Scientist: What is the target?

Colleague: An ImmA/IrrE family metallo-endopeptidase from Bacillaceae, possibly just one domain. The site is a set of strands and nearby loops.

Scientist: Here is the target: MDIKKKVDQLVRTHNTNNPYVIAEAMGIVVRHVPLGNILGFHTRQCRVSLIHVNESLSTEQQIFTCSHEMGHAILHPEVSTPFLKSSTYFSNEKIEKEANEFAIELLLSKEVVNPITVQDAIESYRIPKQLLYKKIYP

And the starting binder, a 71-residue minibinder: MRFYIFRGESDSDFIKKFQYFSPDALEVIIESFEEALDENKDYDSEEIKDLRAFIEALRRLLDYLKEKERQ

Folding the sequences together gives this model.
Amino acid sequence: MDIKKKVDQLVRTHNTNNPYVIAEAMGIVVRHVPLGNILGFHTRQCRVSLIHVNESLSTEQQIFTCSHEMGHAILHPEVSTPFLKSSTYFSNEKIEKEANEFAIELLLSKEVVNPITVQDAIESYRIPKQLLYKKIYP
Amino acid sequence: MRFYIFRGESDSDFIKKFQYFSPDALEVIIESFEEALDENKDYDSEEIKDLRAFIEALRRLLDYLKEKERQ
Repeated sequence: MDIKKKVDQLVRTHNTNNPYVIAEAMGIVVRHVPLGNILGFHTRQCRVSLIHVNESLSTEQQIFTCSHEMGHAILHPEVSTPFLKSSTYFSNEKIEKEANEFAIELLLSKEVVNPITVQDAIESYRIPKQLLYKKIYP
Repeated sequence: MRFYIFRGESDSDFIKKFQYFSPDALEVIIESFEEALDENKDYDSEEIKDLRAFIEALRRLLDYLKEKERQ
């Protein structure tokens, strides 16, 4: 599956790369709640699709976390795996790698008027360089 | 396993989804689904039944984890 192509279509359809705006448009409920050491998670049961984001995270990390869980909601709708801080540094699981790729493509989408740079992703969003290597060394 | 299994899932599949959440986190998840159920009247009777069964399964897991903490 070409995750970038899917993200680009999503951004064009909704005229934004803001995951909260896209979630609202798709009927995905996003809640900010106390989750301790869990960054976030996605759960779908019947037609109810929920993204829970840890309320203690910075705004930028909440945006990245919401984007990661949206990756699950769109790519792996039956998966309900908690997103742990260790998974943002390095993950060997394909599903988590795909959700991270989705989040990175969404955040850095060039389909928007003023796309953020790789430097913004590193400095402001604190995304590990390991997750950005395809953007650094294309 | 003592949990009610919802369509297409085994007890182990259900536990795998939720095994890493604390009781406090499970309470929040249960509340979120209860609120979604209360706020959306477009669900048909089968969907409502299925969602209530899922919420009940989460409550049973919550009770199990709380009982395990007492031991």

Colleague: All structures and outcomes here are computed, not measured.

Scientist: What does M1N/F33W do?

Colleague: It gives a predicted gain and becomes the running best. Position 1 makes no lasting contact. Trp33, in the binder's third helix, lies against target Thr43, Gln45, Val48 and Leu50, as phenylalanine did. Its larger ring may cover that strand surface better, though the changes come together.

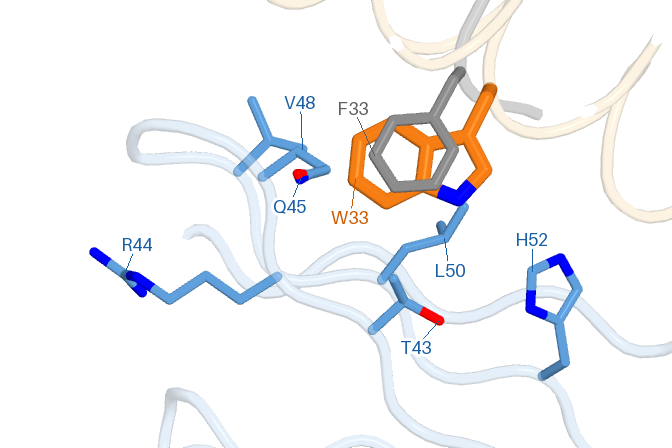
F33W beside target Thr43, Gln45, Val48 and Leu50, with the old side chain gray, the new orange and target residues blue. Dashes in these pictures mark polar contacts in a single prediction; a bond that most other predictions lack is treated as absent in the text.

Scientist: And E35R/A36S?

Colleague: It scores level with the running best, which stays. Binder Glu35's salt bridge with target Arg31 gives way to like charges side by side, and Ser36 only grazes the target. New hydrogen bonds elsewhere may compensate.

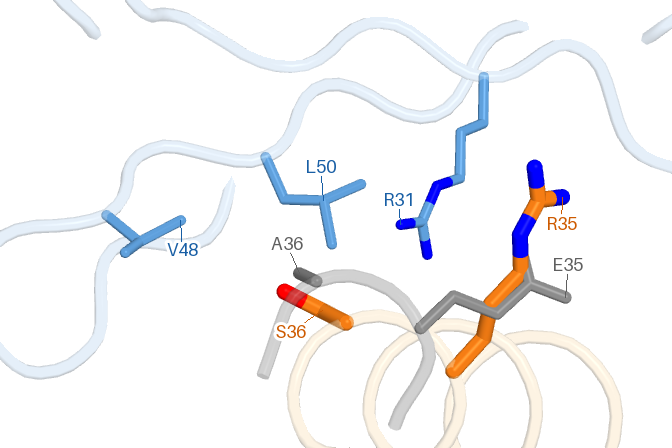
E35R/A36S with target Arg31, Val48 and Leu50.

Scientist: How about Y20R/A25N/F54D?

Colleague: A large predicted loss, with no reliable pose. Binder Tyr20 had rested on target Pro82 and Leu84, and Phe54 on Thr43 and Gln45; Ala25 had no stable contact. Replacing both rings with charges may remove needed packing.

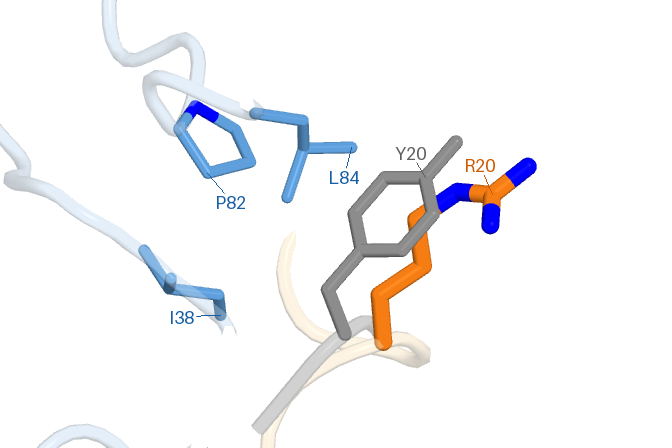
Y20R, laid onto the earlier design's pose, near target Ile38, Pro82 and Leu84.

Scientist: What about L51N alone?

Colleague: Predicted affinity is lower. In the binder's fourth helix, leucine touched target Gln45 and Cys46, while asparagine keeps only Gln45. A polar amide probably suits this spot less than a hydrophobic chain.

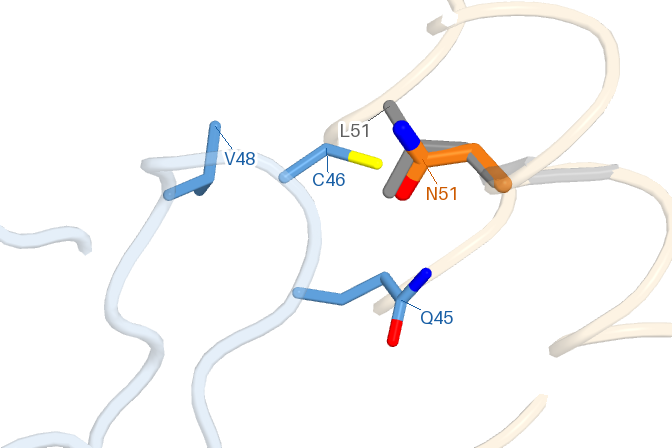
L51N with target Gln45, Cys46 and Val48.

Scientist: And F3Y/F21H?

Colleague: That scores below the running best. Position 3 stays off the interface. On a binder loop, Phe21 touched target Ile38 and Phe41; histidine keeps Phe41 but exchanges Ile38 for Pro82. Its smaller, more polar ring may fit this hydrophobic patch poorly.

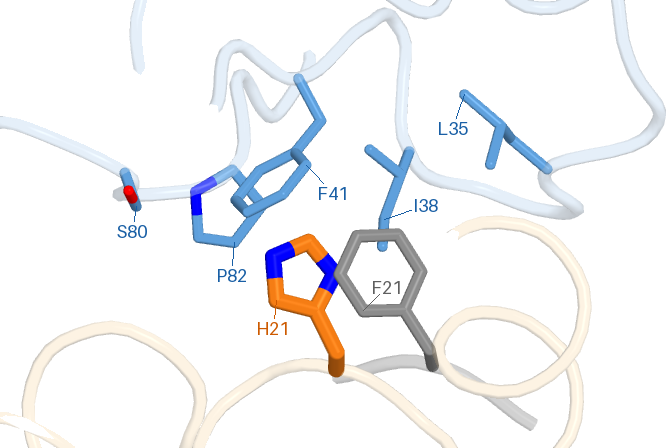
F21H with target Ile38, Phe41 and Pro82.

Scientist: What happens with K17V/Y43F/F54H?

Colleague: Predicted affinity is much lower, and the binder's placement becomes uncertain. Its Lys17 had met target Ser80, its Tyr43 target Val48, and its Phe54 target Thr43 and Gln45. Phe54 is replaced again, but no single change can be blamed.

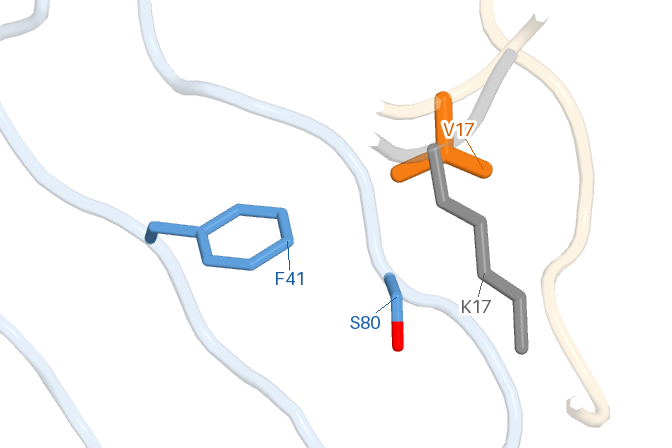
K17V near target Phe41 and Ser80.

Scientist: And Y20Q/S32A?

Colleague: A predicted loss. Binder Gln20 retains target Pro82 but loses Leu84. Binder Ala32, lacking serine's hydroxyl, gives up the hydrogen bond to target His52. Either could matter.

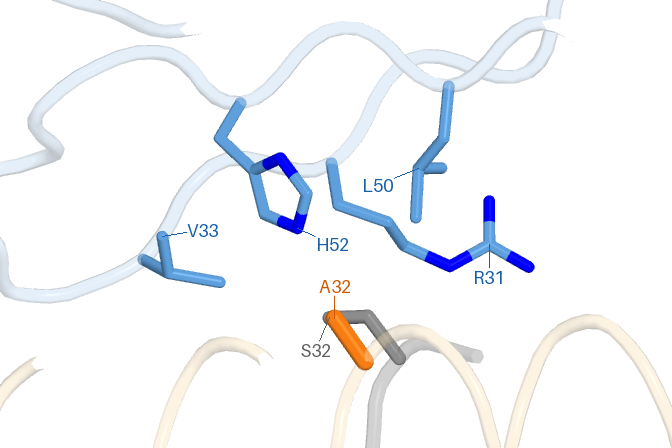
S32A with target Arg31, Leu50 and His52.

Scientist: How does F18W/S32Q/L51M fare?

Colleague: It scores below the running best. Binder Trp18 keeps target Phe41, and Met51 trades target Gln45 for Val48. Binder Gln32 still hydrogen-bonds to target His52, and now also reaches Arg31 and bonds to the backbone of target His32. However, binder Glu35 loses its salt bridge, so added contacts need not mean a net benefit.

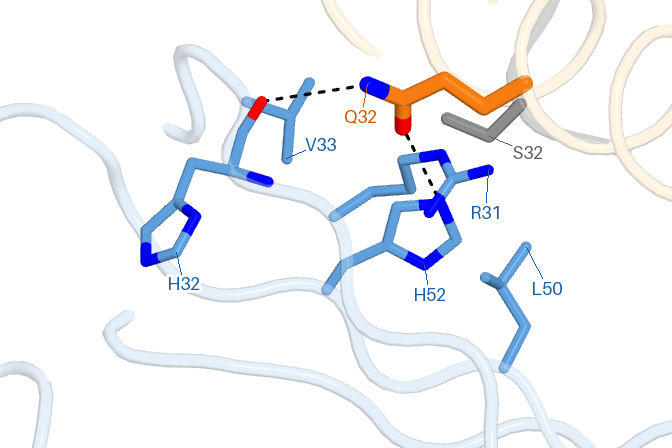
S32Q with target Arg31, His32 and His52.

Scientist: And F21Y/W33M/L51N?

Colleague: The predicted loss is large, and no trustworthy pose emerges. This alters the binder's packing against target Phe41, removes the ring over Val48 and Leu50, and repeats L51N, already unfavorable alone. The costs may add up.

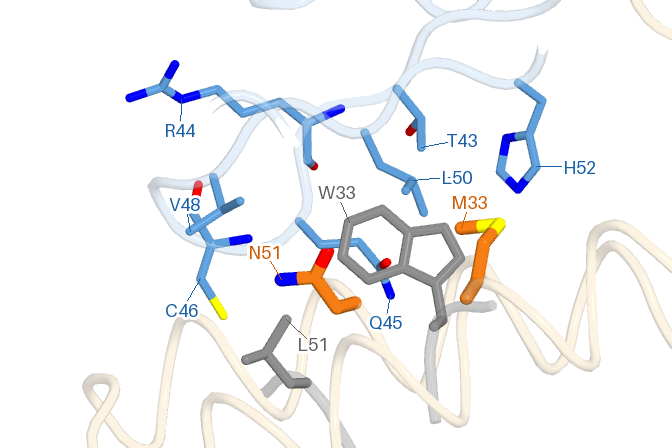
W33M/L51N with target Thr43, Gln45, Cys46, Val48 and Leu50.

Scientist: What about S32H?

Colleague: Predicted affinity is higher, making this the running best. Binder His32 preserves serine's hydrogen bond and packing with target His52, and adds packing against Arg31. Glutamine reached both too, but with other changes. The flat, polar ring seems well suited to bonding and packing at once.

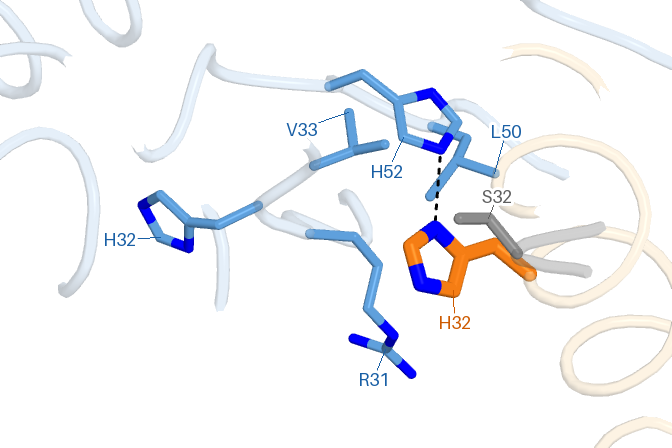
S32H with target Arg31, Val33 and His52.

Scientist: And V28H/L51M?

Colleague: It brings a predicted loss. Binder His28 adds target Pro34 to valine's contact with Val33, but Met51 keeps only target Cys46, and binder Tyr20 leaves target Pro82. Histidine may be too polar beside Val33, though it isn't tested alone.

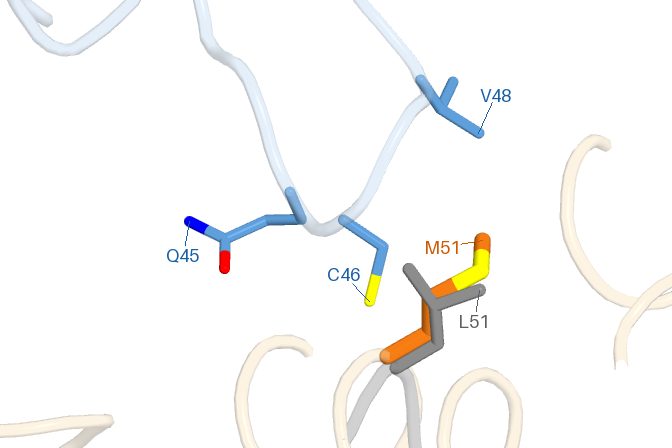
L51M with target Gln45, Cys46 and Val48.

Scientist: What does D50E/L51M do?

Colleague: Predicted affinity is essentially unchanged, so neither change is kept. Binder Glu50, longer than aspartate, settles against target Cys46, while Met51 exchanges target Gln45 for Val48.

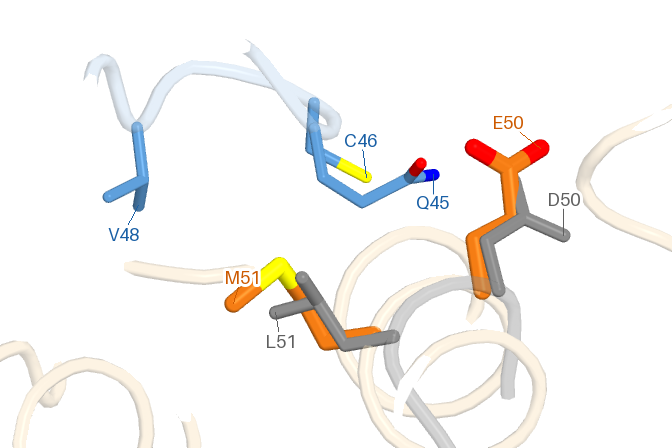
D50E/L51M with target Gln45, Cys46 and Val48.

Scientist: And K17R/Y43L/R52K?

Colleague: It scores above the running best and replaces it. Binder Arg17 only brushes target Ser80, where lysine packed. Binder Leu43 keeps target Val48 but releases Arg47, and position 52 has no lasting contact. The backbone of binder Asp42 regains a hydrogen bond to target Arg47, so the loop may sit better, but the credit can't be assigned.

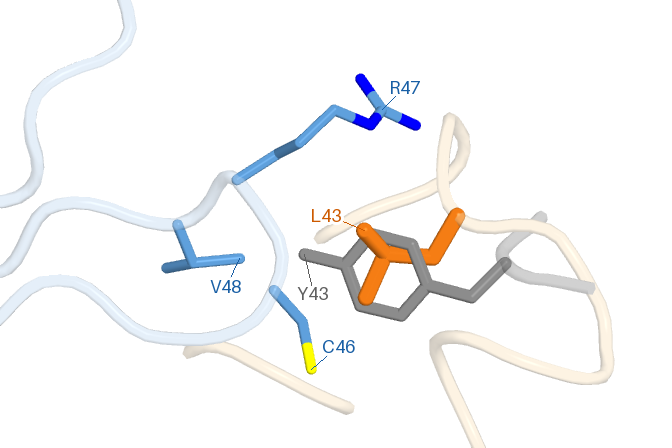
Y43L with target Cys46, Arg47 and Val48.

Scientist: How about A25M/F54S?

Colleague: It scores far below the running best, without a dependable pose. Binder Ala25 had skimmed target Val33, Pro34 and Leu35, where methionine might crowd. Serine also removes Phe54's ring from target Gln45.

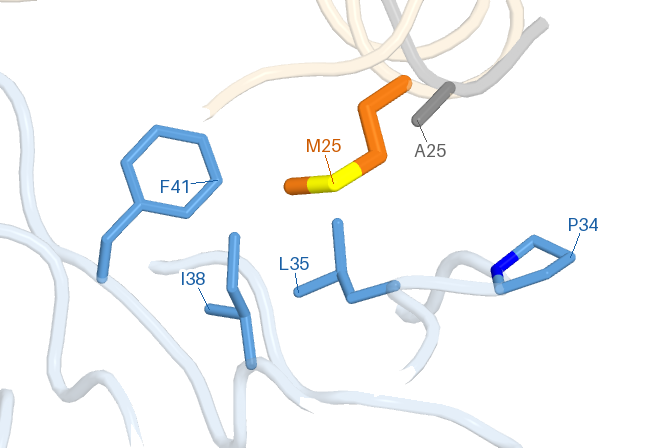
A25M, laid onto the earlier design's pose, near target Pro34, Leu35 and Ile38.

Scientist: And A36R/E39L?

Colleague: A large predicted loss, with the binder's position unresolved. Leu39 cannot form binder Glu39's salt bridge to target Arg31, and a bulky cation replaces Ala36 beside target Val48. Charge or crowding could be responsible.

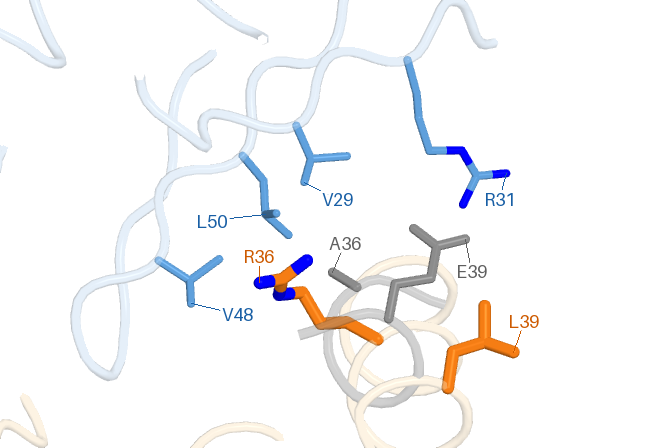
A36R/E39L near target Arg31, Val48 and Leu50.

Scientist: What if W33F restores the original residue?

Colleague: Predicted affinity is far lower, and no convincing pose remains. This isolates binder Trp33, suggesting its broad ring anchors the design on target Thr43, Gln45, Val48 and Leu50. The starting binder did dock with phenylalanine, so the penalty seems to depend on the surrounding sequence.

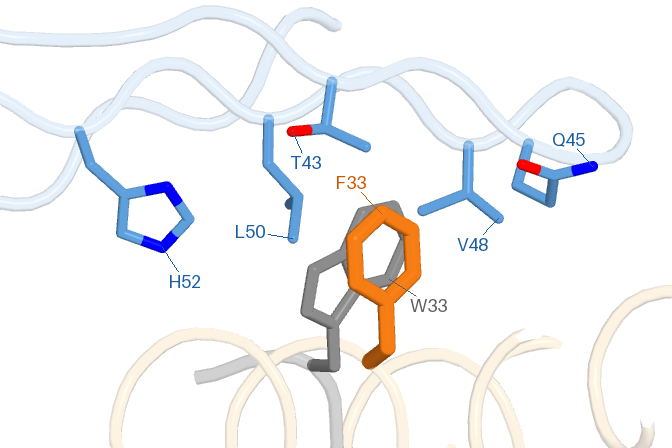
W33F near target Thr43, Gln45, Val48 and Leu50.

Scientist: And L43F/L51M?

Colleague: It ties with the running best and isn't carried forward. Beyond the leucines' contacts, binder Phe43 adds target Arg47, and Met51 adds Cys46 and Val48. Both positions seem to tolerate another hydrophobic shape.

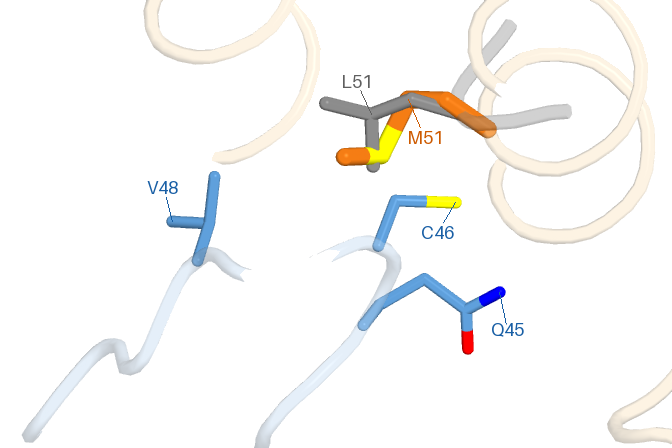
L51M with target Gln45, Cys46 and Val48.

Scientist: What about S10M/D50E?

Colleague: A predicted gain, and a new running best. Position 10 stays off the interface, while binder Glu50 turns a faint touch on target Cys46 into packing. Binder Arg17 now hydrogen-bonds to target Ser80 and the Thr81 backbone, and lies against Phe83. D50E gave no gain alongside L51M, so its own share is unclear.

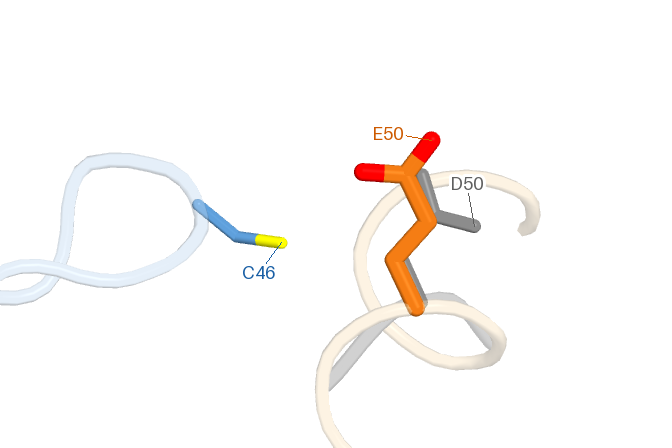
D50E beside target Cys46.

Scientist: And R17E/E47M?

Colleague: That scores below the running best. Binder Glu17 keeps target Phe83 but loses the hydrogen bonds to Ser80 and Thr81, plausibly because glutamate cannot donate them. Binder Met47 still touches target Cys46 and Arg47 but forfeits the salt bridge.

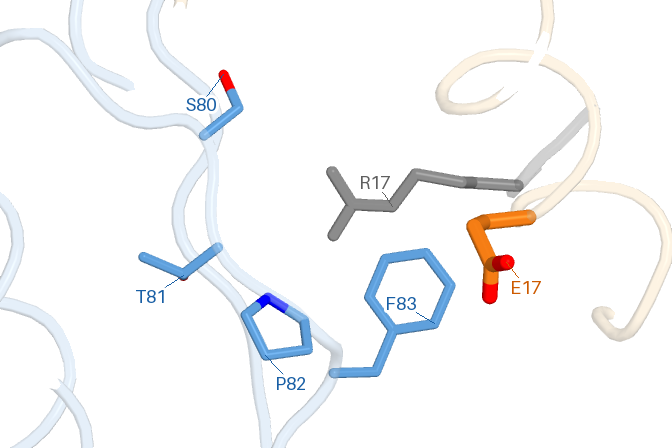
R17E with target Ser80, Thr81 and Phe83.

Scientist: Which design is best overall?

Colleague: The S10M/D50E variant, which also carries M1N, K17R, S32H, F33W, Y43L and R52K. It scores far above the start, with a confidently predicted interface.

Its sequence is: NRFYIFRGEMDSDFIKRFQYFSPDALEVIIEHWEEALDENKDLDSEEIKELKAFIEALRRLLDYLKEKERQ

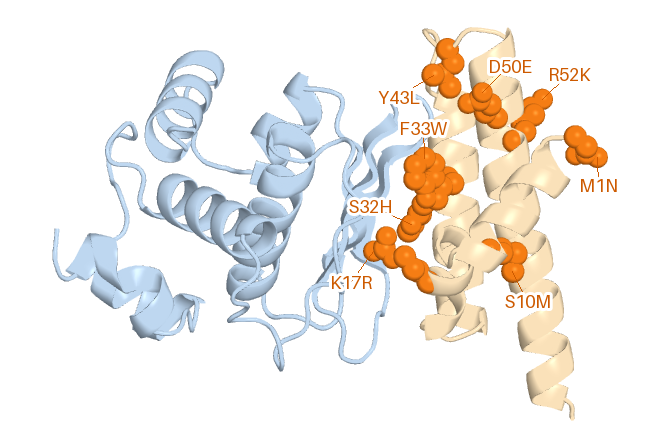
The final complex, with the target pale blue, the binder pale orange and side chains that differ from the start as orange spheres.

Scientist: So what does this target want from a binder?

Colleague: The predictions favor tryptophan at binder position 33, over target Thr43, Gln45, Val48 and Leu50, and histidine at 32, against target Arg31 and His52. Single changes support both. Binder Phe18, Phe21 and Ile29 cover target Phe41, Val28 meets Val33, and Phe54 meets Gln45. Hydrophobic side chains suit binder positions 43 and 51.

Around that core, the favored design pairs binder Glu35 and Glu39 with target Arg31, and binder Glu47 with target Arg47, although the Glu35 bridge appears dispensable. Binder Arg17 supplies hydrogen bonds to the target's Ser80 loop.

The predictions argue against shrinking binder Trp33 or putting asparagine at 51. From combined changes only, they also caution against polar replacements for Phe21 or Phe54, bulk at 25 or 36, and removing the charges that face the target's arginines.